# Editing a nanobody against an ATP cone domain

The target is an ATP cone domain-containing protein from Clostridiaceae: MKVIKRDGRTQEFDISKIMVSIERSSDDAGNPMTSSDILNVSEDIKNKIWKDFKNKVGYNDIRNIVIEELTNAGFESVSKAYESQ

The starting binder is a 120-residue nanobody: QVQLVESGGGLVQAGGSLRLSCAASGSISSILSMGWYRQAPGKQREVVATSASDEPPRYADSVKGRFTISRDNDKNTVDLQMNNLKPEDTADYYCRALVQLSSRSYGLYWGQGTQVTVSS

Computed backbone of the complex, before any changes:
């Protein structure tokens, strides 16, 4: 899976960058997510990306999926923190 | 699989300094982030300082300019230099690490904590 950056360049999809971003957003929201919550939501995000995209995904599509999956998992405060970044 | 061990906590007078250290051991492919969190009695656990790859350190506003986080990727350690300590810094301090275990496996681990008490 390739990620299309704003400048049109591509890089390999790296779930670890999403995990770090969620960790920070949870920290900013007062740490509502457990270790399992961060790992499980990250796996759900990866699975959604592979389901909805064939071989490439845009930065904004990833961002929208992260916001949706955090909200659907019941972490609205974390989703808002992530969105403000 | 992975174990985090904190050290360096103790009793110190206000205005003093302490250095906390956290060592990660076990089967680790890479460390994505490490950080320090604290929990004072009757309060929620809060982030103190974090270090992630390819990014500058982040600090809670209450500790900026007084605390410095540093990582040693060769030793898989993260340290917290705490200067000009205040009674409100009194808490249990916890290390946390987000690690890659294999090409497709990740883990998030907490240490057991080290107590810091700052007397007035």
């Amino acid at each position: 899976m390739k990620v299309i950056k704003r400048d049109g360049r591509t890089q390999e999809f790296d779930i670890s960058k999403i995990m770090v971003s969620i960790e920070r957003s949870s920290d900013d929201a007062g740490n509502p997510m457990t270790s399992s919550d961060i790992l499980n939501v990250s796996e759900d995000i990866k699975n959604k990306i592979w389901k909805d995209f064939k071989n490439k995904v845009g930065y904004n599509d990833i961002r929208n999926i992260v916001i949706e999956e955090l909200t659907n998992a019941g972490f609205e405060s974390v989703s808002k923190a992530y969105e403000s970044q | 699989q992975v174990q985090l061990v904190e050290s360096g906590g103790g009793l110190v007078q206000a205005g003093g300094s302490l250095r906390l250290s956290c060592a990660a051991s076990g089967s680790i492919s890479s460390i994505l982030s490490m950080g320090w969190y604290r929990q004072a009695p009757g309060k929620q656990r809060e982030v103190v300082a974090t270090s992630a790859s390819d990014e500058p350190p982040r600090y809670a506003d209450s500790v900026k300019g007084r605390f410095t986080i540093s990582r040693d990727n060769d030793k898989n350690t993260v340290d917290l230099q705490m200067n000009n300590l205040k009674p409100e810094d009194t808490a249990d301090y916890y290390c946390r690490a987000l690690v890659q275990l294999s090409s497709r496996s990740y883990g998030l681990y907490w240490g057991q904590g080290t107590q810091v008490t700052v007397s007035s």

The site is mostly helical. One stretch of the target presents hydrophobic Ile15, Met19 and Val20 among Ser16, Lys17, Glu23, Arg24, Asp27 and Asp28, with Asp14 in the preceding loop. A second helix contributes Ser35, Ile38 and Leu39. Numbering is sequential along each chain rather than following an antibody scheme.

All structures here are models, and each verdict on binding comes from calculation, not experiment. Every mutant is built on and compared with the template, the best design so far.

## P57L

P57L, in CDR2, is predicted to be beneficial. Neither proline nor leucine holds a contact with the target here, but the binder's neighboring Pro56 gains a backbone hydrogen bond to target Arg24. Removing a rigid ring may let the loop settle differently. Leu57 joins the template.

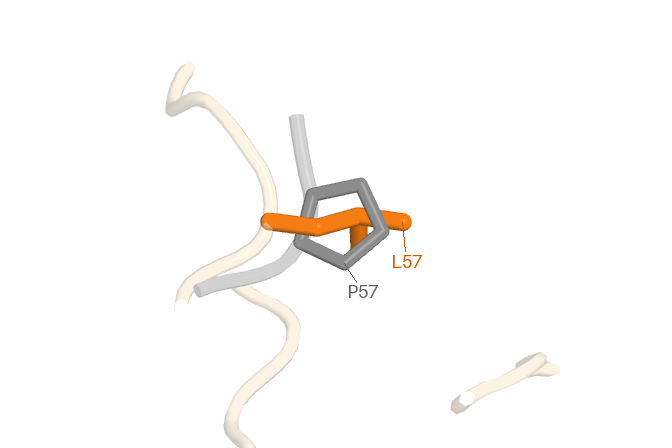
P57L, with the old side chain in gray, the new one in orange and no target residue (blue in the close-ups) near enough to draw. Throughout, dashed lines are the polar contacts of just the one model drawn; the text follows the consensus of the predictions, so the two can differ.

## L32F + G107L + L108S

This mutant is computed to be strongly unfavorable. In the template, CDR1's Leu32 rests against target Ser16, while in CDR3 Gly107 grazes target Leu39 and Leu108 lies against Ser35 and Ile38. The mutant yields no reliable binding pose, so its contacts cannot be read and no single edit can be blamed.

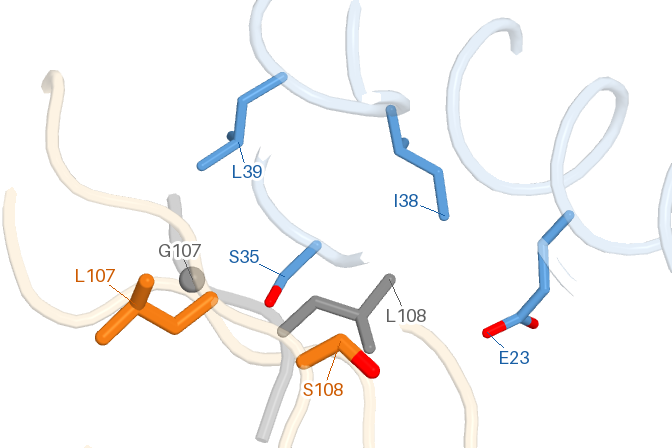
L108S and G107L beside target Glu23, Ser35, Ile38 and Leu39.

## L108F

L108F ranks lower. The ring keeps leucine's contacts with target Ser35 and Ile38 and adds Glu23 and Leu39, but the backbone hydrogen bond to Ser35 disappears. The binder's Arg96 also loses its salt bridge to target Asp27, and its Leu98 leaves Val20. The extra bulk may unsettle neighboring residues.

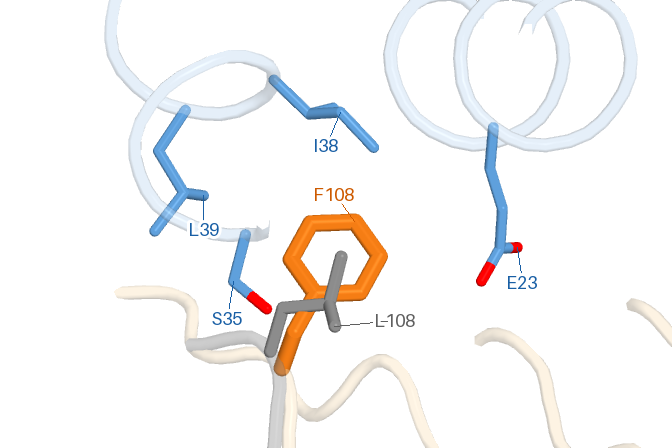
L108F among target Glu23, Ser35, Ile38 and Leu39.

## L108S

L108S alone is predicted to be harmful. Serine keeps the backbone hydrogen bond to target Ser35 and adds another through its hydroxyl, but no longer reaches Ile38. The binder's Arg96 gives up its salt bridge to target Asp27 and bonds to the Met33 backbone. New polar contacts apparently do not replace leucine's hydrophobic cover.

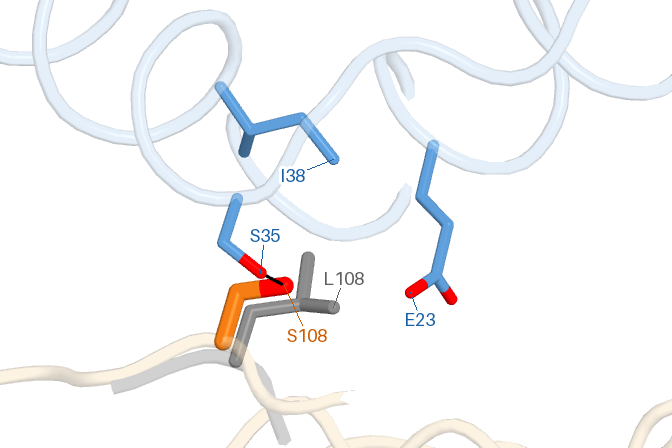
L108S with target Glu23, Ser35 and Ile38.

## T50E + E55Q + L98R

Together, these edits are predicted to be highly deleterious. In CDR2, Glu50 forms a salt bridge with target Arg24 but sits near the like-charged Asp27, while Gln55 loses the bridge that glutamate made to Arg24. In CDR3, Arg98 trades leucine's contacts with target Met19 and Val20 for bonds to Glu23 and Ser35. Charge repulsion and lost hydrophobic contact are both plausible costs.

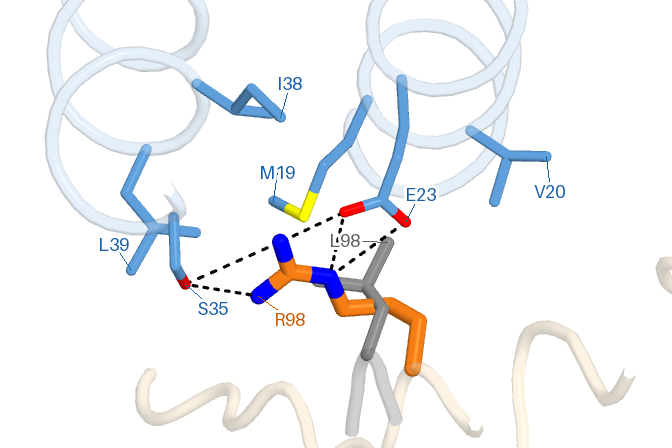
L98R amid target Met19, Val20, Glu23, Ser35, Ile38 and Leu39.

## T50Y + E55D + L108F

This combination ranks far lower. Tyr50 reaches target Val20 and hydrogen-bonds to Glu23, where threonine made little contact. The shorter Asp55 keeps the salt bridge to target Arg24 but no longer lies along it, and the binder's Pro56 loses its bond to that arginine. Phe108 again lacks the backbone bond to target Ser35. Since L108F alone costs less, the CDR2 edits probably add to the penalty.

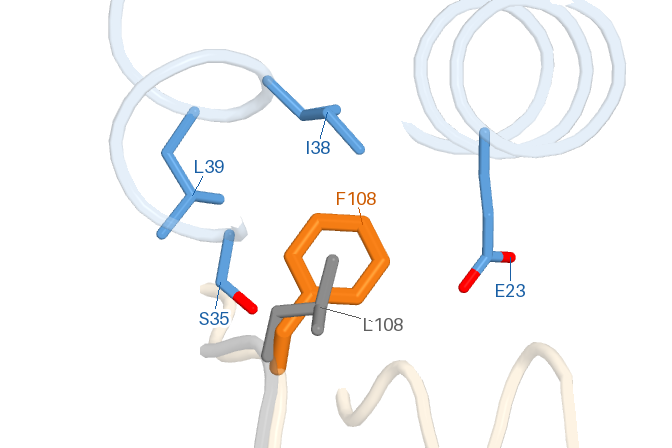
L108F next to target Glu23, Ser35, Ile38 and Leu39.

## S33G + Y106N + L108V

These edits are computed to be very unfavorable. In CDR1, Gly33 cannot make serine's hydrogen bond to target Glu23. In CDR3, Asn106 keeps target Met19 but loses Ile15, and Val108 stays on Ser35 while exchanging Ile38 for Leu39. All three side chains shrink, which may leave the hydrophobic surface poorly covered.

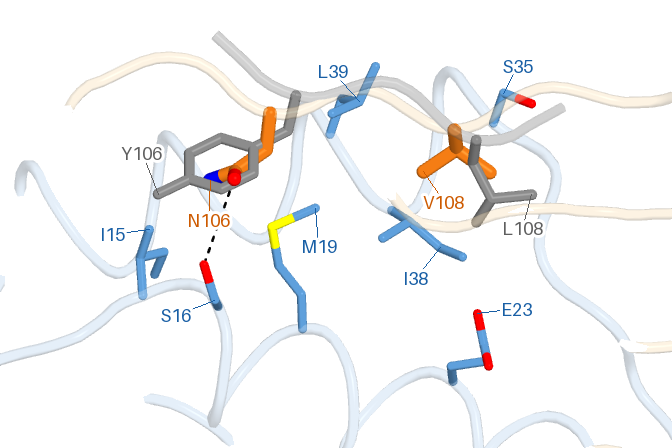
L108V and Y106N with target Ile15, Ser16, Met19, Glu23, Ser35, Ile38 and Leu39.

## S30R + E55F + R58K

This trio is predicted to be helpful. Where CDR1's Ser30 had no lasting contact, arginine forms a salt bridge with target Asp14 and a hydrogen bond to Ser16. Phe55 gives up a salt bridge to target Arg24 but spreads across Lys17, Val20 and Arg24. An aromatic ring suits that surface, since lysine and arginine have long, nonpolar stems.

Lys58 keeps the salt bridge to target Asp28 without the close like-charge approach that arginine made to Arg24. The binder's Thr50 also gains a hydrogen bond to Arg24. The credit cannot be divided, and all three edits enter the template.

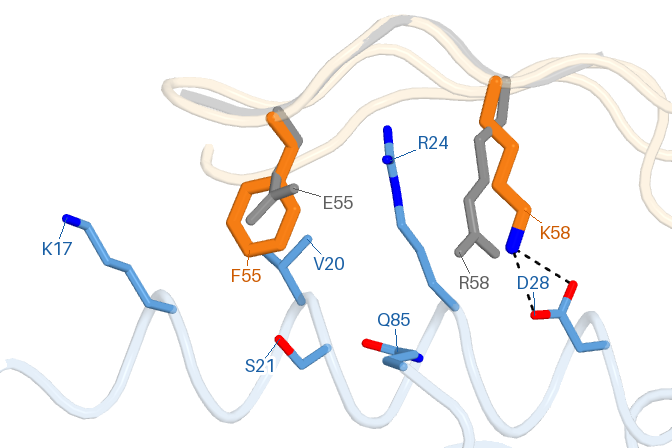
E55F and R58K with target Lys17, Val20, Ser21, Arg24, Asp28 and Gln85.

## R30L + G107R + L108R

This mutant is predicted to be deleterious. Leu30 loses the bonds to target Asp14 and Ser16, and Arg107 finds no stable partner. Arg108 bonds to target Glu23, Ser35 and the Met33 backbone but abandons Ile38, while the binder's Ala52 and Leu98 both leave Val20. Polar gains again seem a poor exchange for hydrophobic contact.

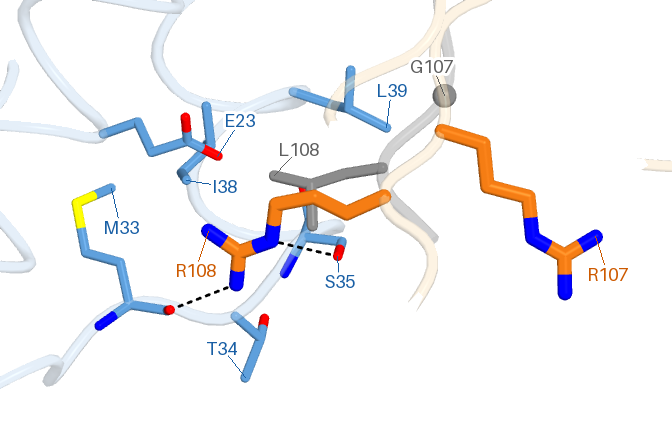
L108R and G107R near target Glu23, Met33, Thr34, Ser35, Ile38 and Leu39.

## R30G + S33A + F55Y

These edits rank much lower. Gly30 drops the bonds to target Asp14 and Ser16, and Ala33 lacks the hydroxyl that bonded to Glu23. Tyr55 stays on target Val20 and Arg24 but hydrogen-bonds to the Lys17 backbone instead of lying against that residue. With both CDR1 and CDR2 altered, the cause is unresolved.

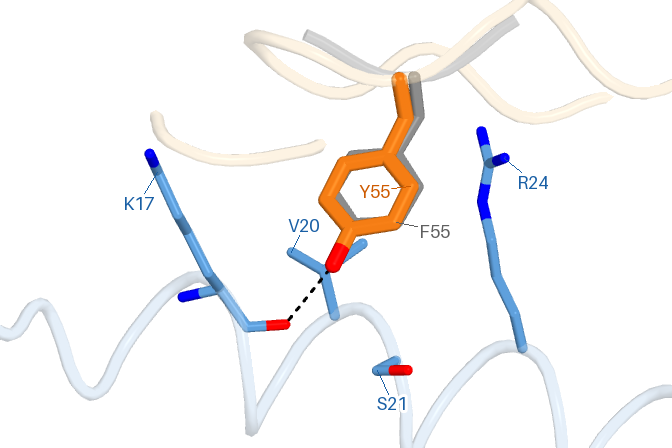
F55Y against target Lys17, Val20, Ser21 and Arg24.

## F55Y + Y106V + G107S

This set is predicted to be very harmful. Tyr55 again bonds to the target's Lys17 backbone and also touches Ser21. Val106 keeps target Met19 but loses Ile15, and Ser107 only brushes Ser35. The binder's Arg45, Thr50 and Ala52 lose their respective contacts with target Asn31, Arg24 and Val20, suggesting a shift across the interface.

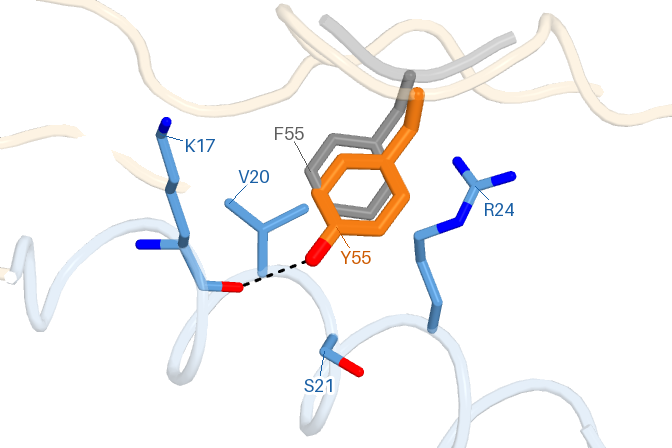
F55Y beside target Lys17, Val20, Ser21 and Arg24.

## G107P

G107P is computed to be unfavorable. Glycine skims target Leu39 and proline skims Ser35, so little changes directly. Yet the binder's Arg45, Thr50 and Ala52 again lose their contacts. Glycine may allow a CDR3 backbone shape that proline cannot adopt.

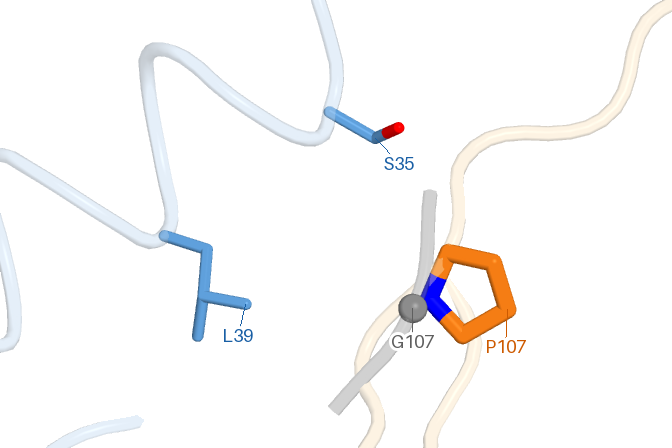
G107P near target Ser35 and Leu39.

## L108F in the current template

This time L108F is predicted to be neutral. The ring again adds target Glu23 and Leu39, but Leu108 in this template already lacks the backbone bond to Ser35, so there may be less to lose. The binder's Asp54 gains a salt bridge to target Lys17, while its Arg30 and Ser33 lose hydrogen bonds to Ser16 and Glu23. The template keeps leucine.

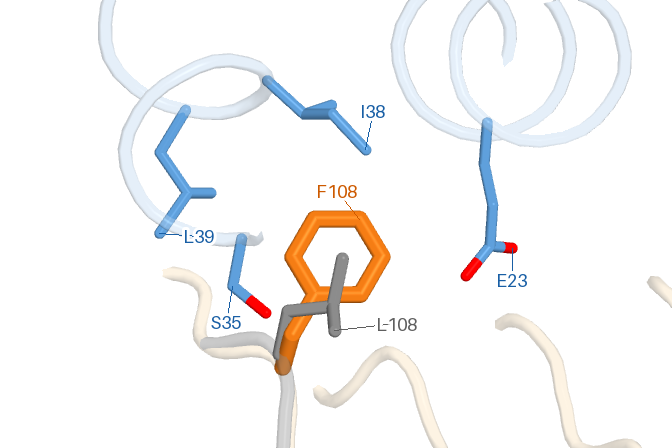
L108F with target Glu23, Ser35, Ile38 and Leu39.

## S33A + F55Y + L98F

This mutant ranks far below the template. Ala33 loses the bond to target Glu23, and Tyr55 once more engages the Lys17 backbone. Phe98 holds target Met19 but turns from Val20 toward Glu23 and Ile38, and the binder's Ala52 leaves Val20 too. Every mutant containing F55Y has fared much worse, which casts suspicion on the hydroxyl, though the edit never appears alone.

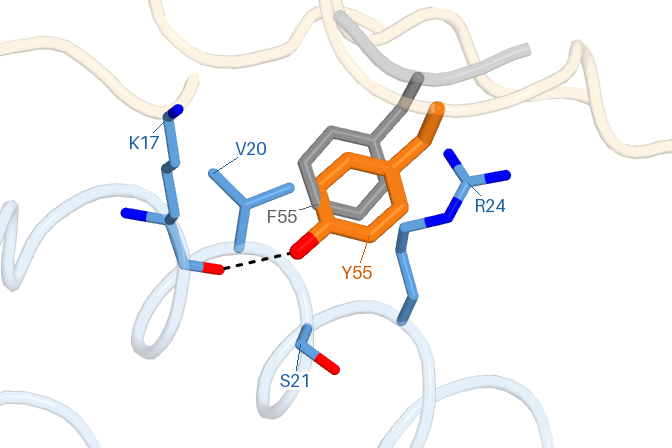
F55Y alongside target Lys17, Val20, Ser21 and Arg24.

## D54G

D54G, in CDR2, is predicted to be harmless. Aspartate rests against target Lys17 and glycine does not, so that contact appears to contribute little. Asp54 stays in the template.

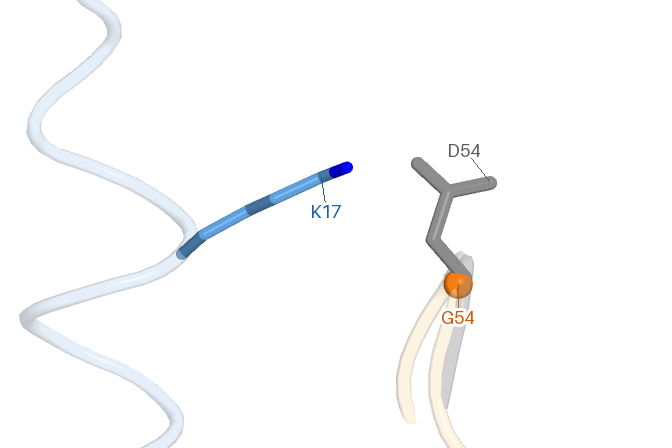
D54G next to target Lys17.

## L32T

L32T ranks about level with the template and is not kept. Threonine touches target Ser16 as leucine does. The binder's Tyr106 gains contact with Ser16, while its Arg30 loses the bonds to Asp14 and Ser16, hinting that these are dispensable.

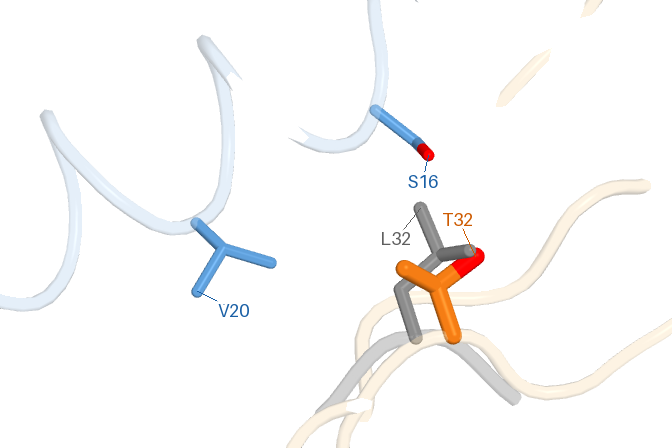
L32T with target Ser16 and Val20.

## R30I + A52R + L57D

This combination is predicted to be neutral. Ile30 loses arginine's bonds to target Asp14 and Ser16, and Asp57 gives up leucine's faint touch on Arg24. Arg52 keeps alanine's contact with target Val20 and adds salt bridges to Glu23 and Asp27, but crowds the like-charged Arg24. Gains and losses may cancel, and the template is unchanged.

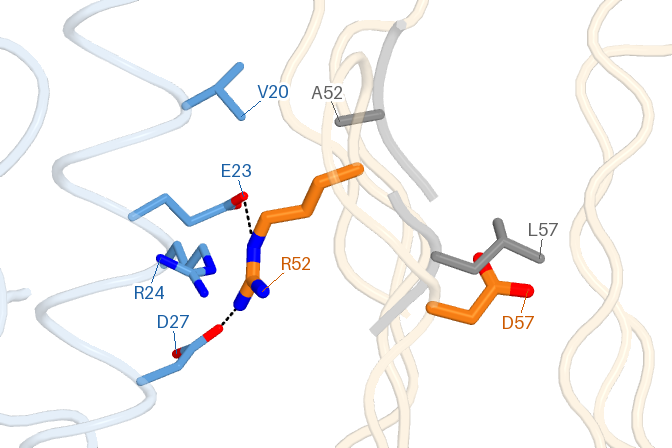
A52R and L57D with target Val20, Glu23, Arg24 and Asp27.

## L32P

L32P is computed to be favorable. Proline keeps leucine's contact with target Ser16. Elsewhere, the binder's Asp54 gains a salt bridge to target Lys17, its Arg96 loses Asp27 but bonds to Ser35, and its Leu98 shifts from Val20 to Ser16. The binder's Ser33 loses its bond to Glu23. These exchanges do not clearly explain the gain, though proline may steady CDR1 in a useful shape. Pro32 joins the template.

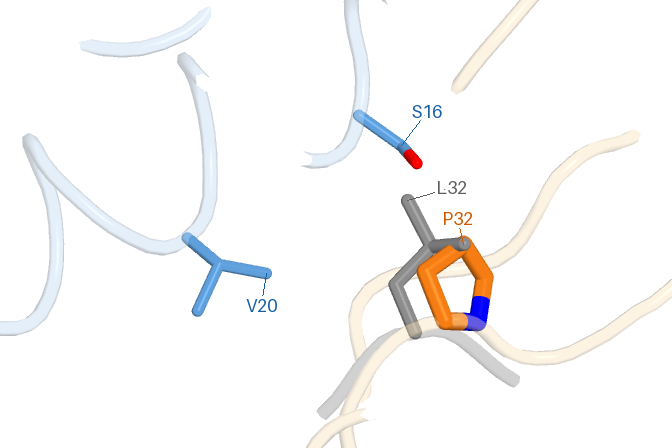
L32P beside target Ser16 and Val20.

## The final design

The best design carries S30R + L32P + E55F + P57L + R58K: QVQLVESGGGLVQAGGSLRLSCAASGSISRIPSMGWYRQAPGKQREVVATSASDFPLKYADSVKGRFTISRDNDKNTVDLQMNNLKPEDTADYYCRALVQLSSRSYGLYWGQGTQVTVSS

It ranks far higher than the starting nanobody, and its interface is predicted with confidence.

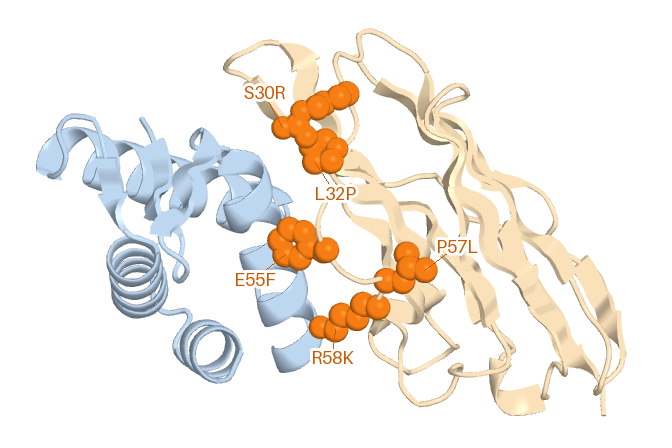
The final complex, with the target in pale blue, the binder in pale orange and side chains that differ from the start as orange spheres.

## What this target wants

The predictions favor covering the target's nonpolar surfaces: binder Phe55 across Lys17, Val20 and Arg24, Leu98 on Met19, Tyr106 over Ile15 and Met19, and Leu108 against Ile38 and Leu39. The evidence is most direct at 108, where serine ranks lower and phenylalanine at best ties. The other preferences rest on combined edits.

Polar partners complete the modelled interface. The binder's Lys58 pairs with target Asp28 and its Arg96 with Glu23, while framework Tyr37 bonds to Asp27 and Thr50 to Arg24. Binder Arg30 suits target Asp14 but seems replaceable, as does the aspartate at binder position 54.

Loop shape appears to matter too, with the models preferring proline at 32, leucine over proline at 57 and glycine at 107. They argue against shrinking Tyr106, trading Leu98 or Leu108 for polar side chains and, tentatively, placing tyrosine at 55. Added hydrogen bonds and salt bridges do not reliably improve predicted binding here, especially when they cost hydrophobic contact.